Q: The target is a DUF1488 family protein from Sphingomonas psychrotolerans: MIPHWRPGMPNRLEIDQASVTDNDLTRQVEFTAELDGDEREFAVKYAVLKELSGDEPDEDALELFERFSDEIADICAEAALQRPSASVVIVDENDLE

The starting nanobody, numbered sequentially like the target, is: QVQLVESGGGLVQAGGSLRLSCAASGRISRILWMGWFRQAPGKERDIVAAIRLYSGRTYYADSVKGRFTISRDNAKNTVYLQMNSLKPEDTAVYYCNAGRLFSLGRLAHSSWGQGTQVTVSS

Predicted structure:
Amino acid sequence: MIPHWRPGMPNRLEIDQASVTDNDLTRQVEFTAELDGDEREFAVKYAVLKELSGDEPDEDALELFERFSDEIADICAEAALQRPSASVVIVDENDLE
Amino acid sequence: QVQLVESGGGLVQAGGSLRLSCAASGRISRILWMGWFRQAPGKERDIVAAIRLYSGRTYYADSVKGRFTISRDNAKNTVYLQMNSLKPEDTAVYYCNAGRLFSLGRLAHSSWGQGTQVTVSS
């Protein structure tokens, strides 16, 4: 991609809203989404929600997920392109770096 | 590291136009957004406009909506700010900023340019 932005980067990740589930046992929000016509499975760790909001996502993880959905979609799309073989793309605070 | 170089500032009469450019280089593959901030003497640095590089969605401060347009050129790794109908209150140093998180609380993890002066005379 250098000196260009990443080639083949999709315009957006299309999150299946009906699939979005808060898993407080594993401390992550889980969902499926479409990326360039392919359906992929994702998990966004609570640590990501904390970094985006500055607040612990104790009882409001789904609200934070929706509030920051554009940033989450960008990060998740990038992560999925970097991990084409992953059956579940697990996005954590290291992906924000 | 990411290097950002602003250009296009200058002196212009009220009602005039300028186009700012911000060229990005270095480790730019991880940048997800770029934007423009401005700071007048004695004031806080305020957001002017931003663009999400992946989705293309834009944000504008209310004070510049309808007058300023942010855009990008993928081939040149450059973001532009077209400033029309300039007013004396637009006088400021304009800074380019780029990073992964757009949220204001995360600006410390982003890269800044050195700034370009825009002066709008009445």

All structures and binding outcomes here are computed, with none confirmed by measurement.

What happens with L32I in CDR1 and R100K in CDR3?

A: The variant underperforms the starting design in silico. Neither has a reliably modelled binding position, so contacts cannot explain the difference.

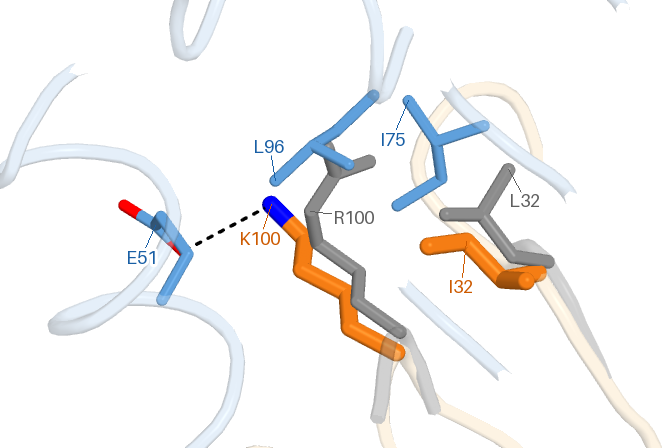
L32I and R100K near target Glu51, Ile75 and Leu96, with the old binder overlaid on the new pose (old side chains gray, new orange, target blue). The close-ups each come from a single predicted structure, whose polar contacts are dashed; only those that persist from model to model count as bonds in the text.

Q: What about W33V in CDR1?

A: It is a better predicted binder and becomes the reference. The nanobody now has a credible pose, with Val33 just grazing target Asp74. Removing the bulky tryptophan may let the surrounding loops settle against the target.

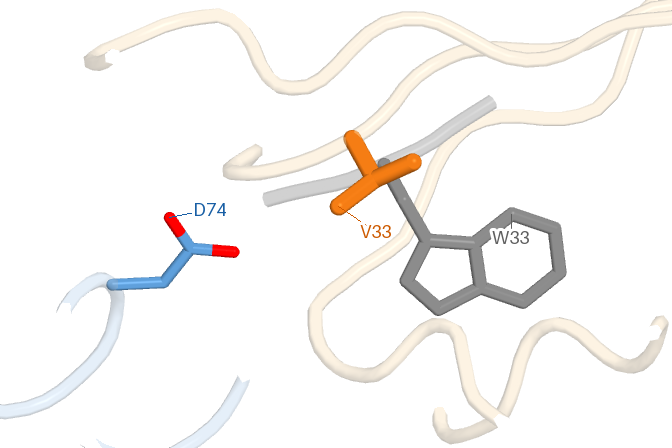
W33V beside target Asp74.

Q: And A108S in CDR3?

A: This variant is far superior by the score, so Ser108 joins Val33 in the reference. Neither alanine nor serine keeps a steady contact with the target, leaving the gain unexplained.

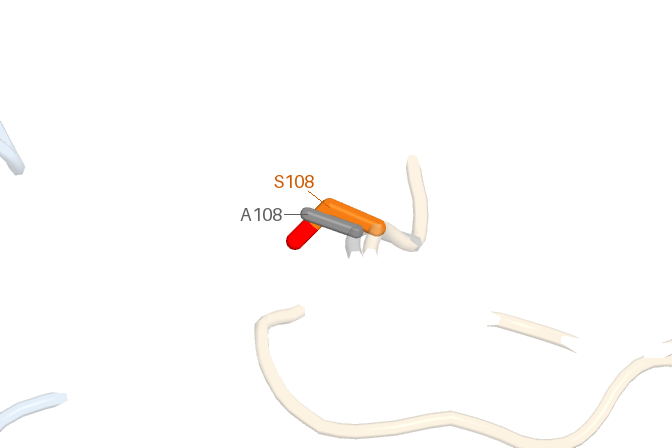
A108S, with no target residue close enough to draw.

Q: How do L53V in CDR2 and L107I in CDR3 fare together?

A: They give a much poorer predicted binder. In the reference, Leu53 rests against target Trp5, while Leu107 makes no lasting contact. The variant's placement becomes uncertain, and this pair alone cannot show which change is responsible.

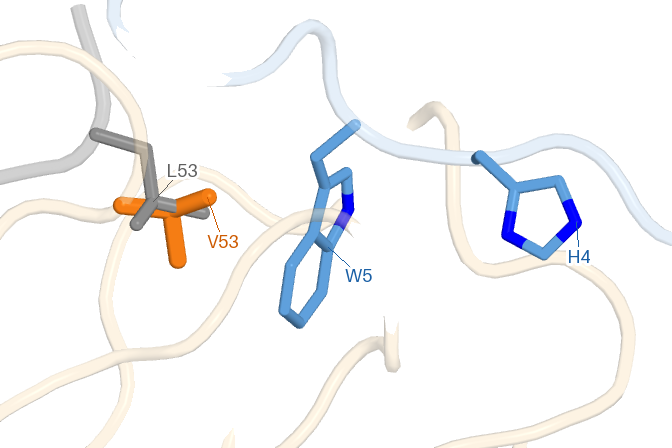
L53V near target His4 and Trp5.

Q: What does L53V do alone?

A: It underperforms in silico, though less severely, suggesting that L107I added to the previous loss. Valine still meets target Trp5, but its shorter side chain may fit the ring less well. Elsewhere, binder Ser103 loses its hydrogen bond to target Glu71, which gains a salt bridge with binder Arg52.

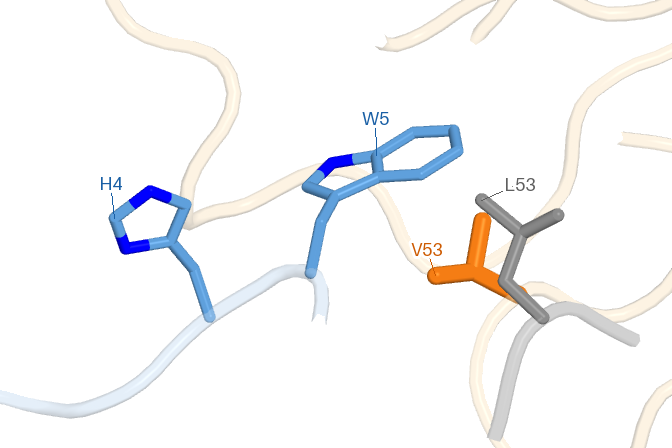
L53V beside target His4 and Trp5.

Q: What about L101F in CDR3?

A: The change is predicted to be damaging. Leu101 sits against a hydrophobic patch of target Leu52, Ile75 and Leu96. Phenylalanine trades Ile75 for Glu71, the pose shifts, and binder Leu32 comes away from target Asp74 and Glu78. The rigid ring is probably too bulky here.

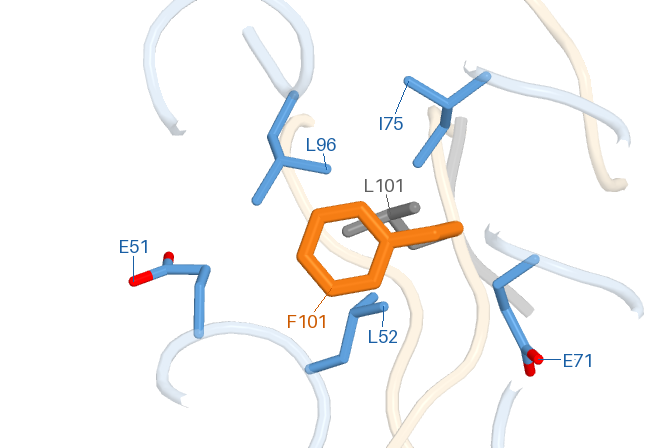
L101F among target Leu52, Glu71, Ile75 and Leu96.

Q: And R100K on its own?

A: It is far inferior by the score. Arg100 forms a salt bridge with target Glu78, hydrogen-bonds to the backbone of Asp95 and Leu96, and lies against Glu97. With lysine, no dependable pose remains. Charge alone seems insufficient, probably because arginine's guanidinium group can serve several partners at once.

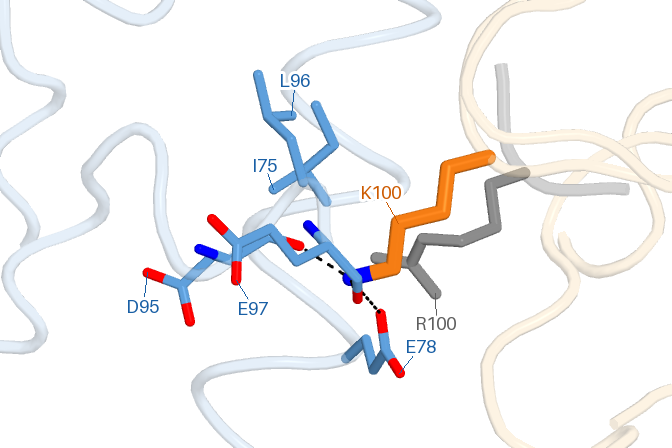
R100K near target Glu78, Asp95, Leu96 and Glu97.

Q: What if L53V is paired with L104G in CDR3?

A: The pair is predicted to be tolerated, about level with the reference, which stays. Val53 still touches target Trp5, and neither Leu104 nor Gly104 holds a target contact. Since L53V alone did worse, losing Leu104 may compensate, though the contacts do not show how.

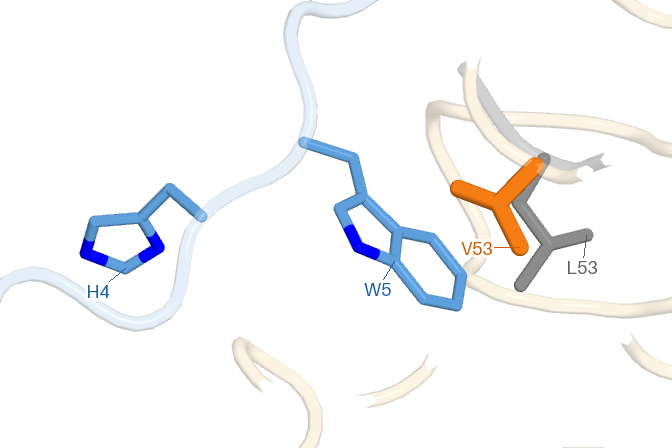
L53V next to target His4 and Trp5.

Q: How does Y54Q in CDR2 do?

A: It is a much poorer predicted binder. Tyr54 nestles against target Asn11, Ala77, Glu78 and Leu81, whereas the glutamine variant cannot be placed with confidence. A broad aromatic ring likely covers this partly hydrophobic surface better than a flexible amide.

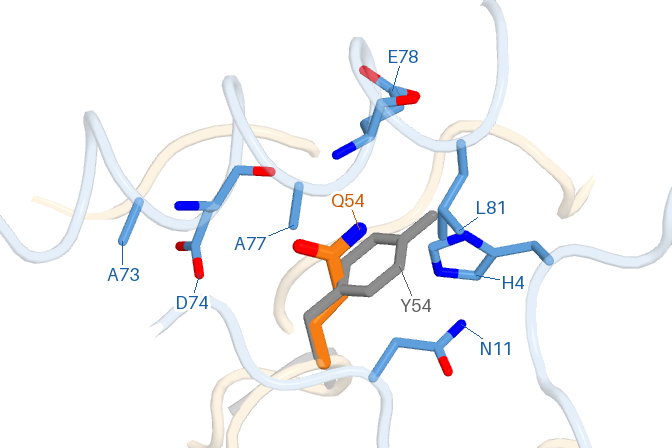
Y54Q overlaid on the earlier pose, near target Asn11, Ala77, Glu78 and Leu81.

Q: And Y54R?

A: This underperforms by a wide margin in silico. Arginine only brushes target Pro10, Asn11, Asp74, Ala77 and Leu81, and binder Leu32 loses its contact with target Glu78. Length and charge apparently cannot replace the ring's close fit.

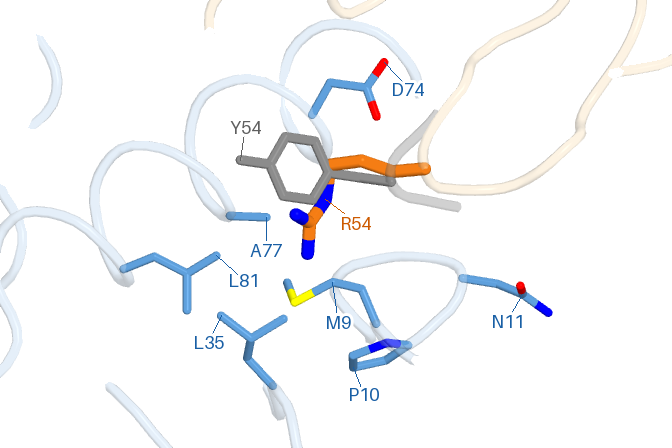
Y54R near target Pro10, Asn11, Asp74, Ala77 and Leu81.

Q: What comes of R52Y with R57P, both in CDR2?

A: Together they are predicted to be very damaging. Binder Arg52 forms a salt bridge with target Asp74, and Arg57 with Asp70, despite sitting near the like-charged target Arg12. The variant has no convincing pose. Losing both positive charges beside an acidic helix is a plausible cause, and proline may distort the loop, but the effects cannot be separated.

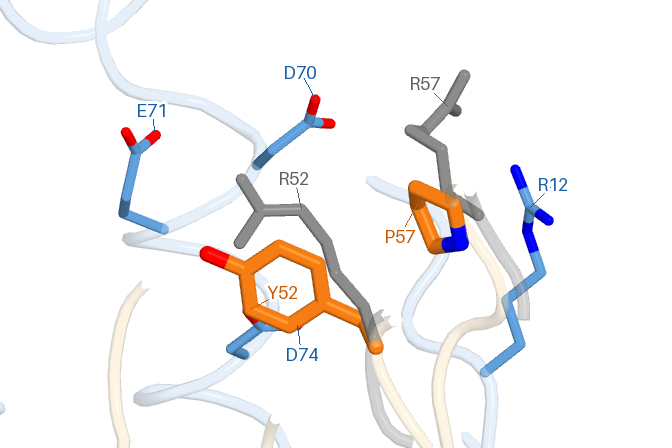
R52Y and R57P overlaid on the earlier pose, near target Arg12, Asp70, Glu71 and Asp74.

Q: What about R100T?

A: The result is far inferior by the score, and the binding position becomes unclear. Short, neutral threonine cannot reproduce the salt bridge to target Glu78 and probably cannot reach the backbone of Asp95 and Leu96. Together with the lysine result, this suggests a specific need for arginine.

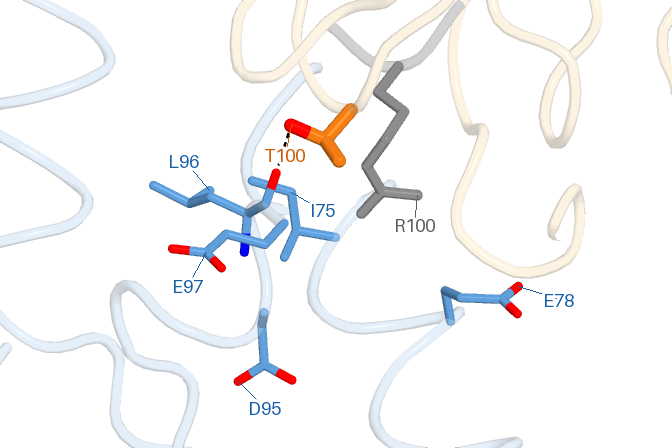
R100T near target Glu78, Asp95, Leu96 and Glu97.

Q: How do I28T in CDR1 and L104E in CDR3 fare?

A: The variant outperforms the reference in silico and replaces it. Thr28 gives up isoleucine's faint contact with target Trp5, while Glu104 forms a salt bridge with target Arg67 where leucine had no steady partner. That charge pair is a plausible source of the gain, although neither change is tested alone.

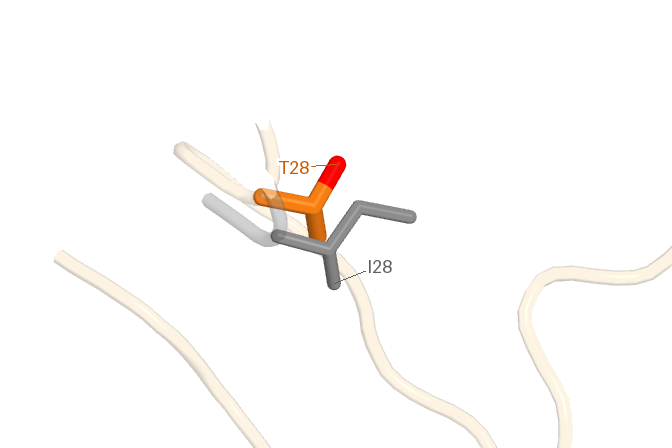
I28T, with no target residue within drawing distance.

Q: And R30N in CDR1?

A: It makes a far poorer predicted binder. Arg30 forms a salt bridge with target Glu78 and a hydrogen bond to the Glu97 backbone, whereas asparagine only skims Glu78. A new backbone hydrogen bond between binder Tyr54 and target Asn11 does not compensate, suggesting that arginine's reach and charge matter.

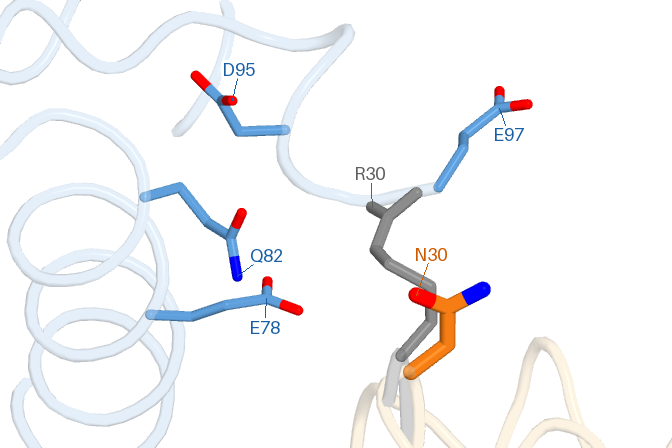
R30N near target Glu78, Gln82, Asp95 and Glu97.

Q: What about S29E in CDR1 with S55P in CDR2?

A: The combination is predicted to be highly damaging. Ser29 lightly touches target Glu78 and Ser55 lies against target Arg12, but the variant has no trustworthy pose. Glutamate might be repelled by Glu78, or proline might strain CDR2. Either or both could be responsible.

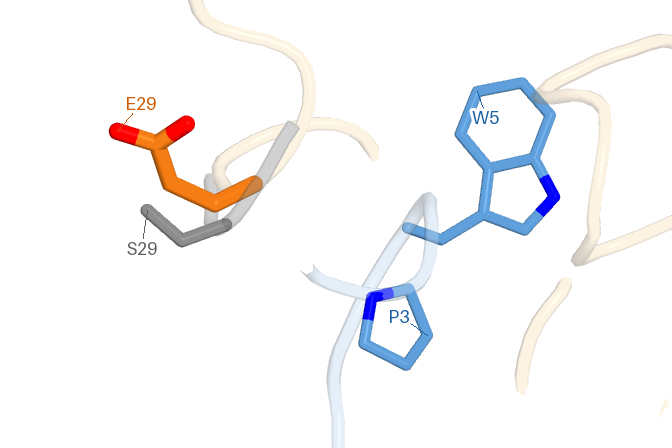
S29E near target Pro3 and Trp5.

Q: And L53D?

A: It underperforms heavily in silico. Aspartate puts a charge where leucine lay against target Trp5, and the model no longer settles on a pose. Valine's milder loss fits the idea that this site prefers a sizeable hydrophobic side chain.

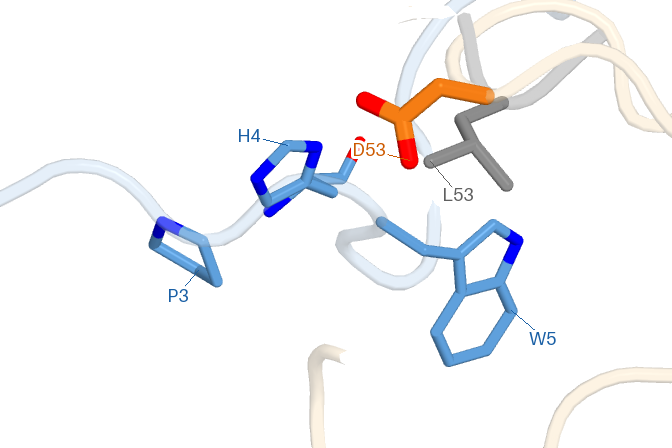
L53D near target Pro3, His4 and Trp5.

Q: Which design is best overall?

A: The reference carrying I28T, W33V, L104E and A108S is a far better predicted binder than the start, though its modelled interface is only moderately confident. Its sequence is: QVQLVESGGGLVQAGGSLRLSCAASGRTSRILVMGWFRQAPGKERDIVAAIRLYSGRTYYADSVKGRFTISRDNAKNTVYLQMNSLKPEDTAVYYCNAGRLFSEGRLSHSSWGQGTQVTVSS

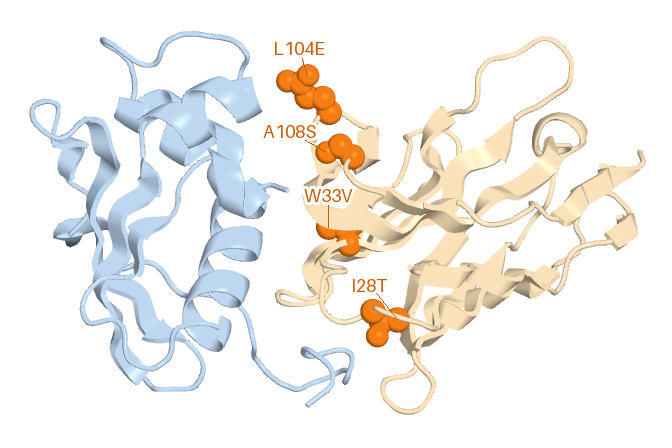
The final complex, with the target pale blue, the binder pale orange and the changed side chains as orange spheres.

Q: What does this target want from a binder?

A: The predictions favor arginines facing its acidic surface. Binder Arg30 and Arg100 engage target Glu78 and the C-terminal backbone, while binder Arg52 and Arg57, tested only together, pair with target Asp74 and Asp70.

They also favor well-fitted packing: binder Leu53 on target Trp5, Tyr54 against target Ala77 and Leu81, and Leu101 on target Leu52, Ile75 and Leu96. Valine at binder position 33 and serine at 108 help despite little or no contact, and glutamate at 104 may help by meeting target Arg67.

The predictions argue against replacing those arginines, even with lysine at 100, shortening or charging position 53, giving up the ring at 54, or adding one at 101. Prolines in CDR2 are suspect, though they appear only alongside other changes.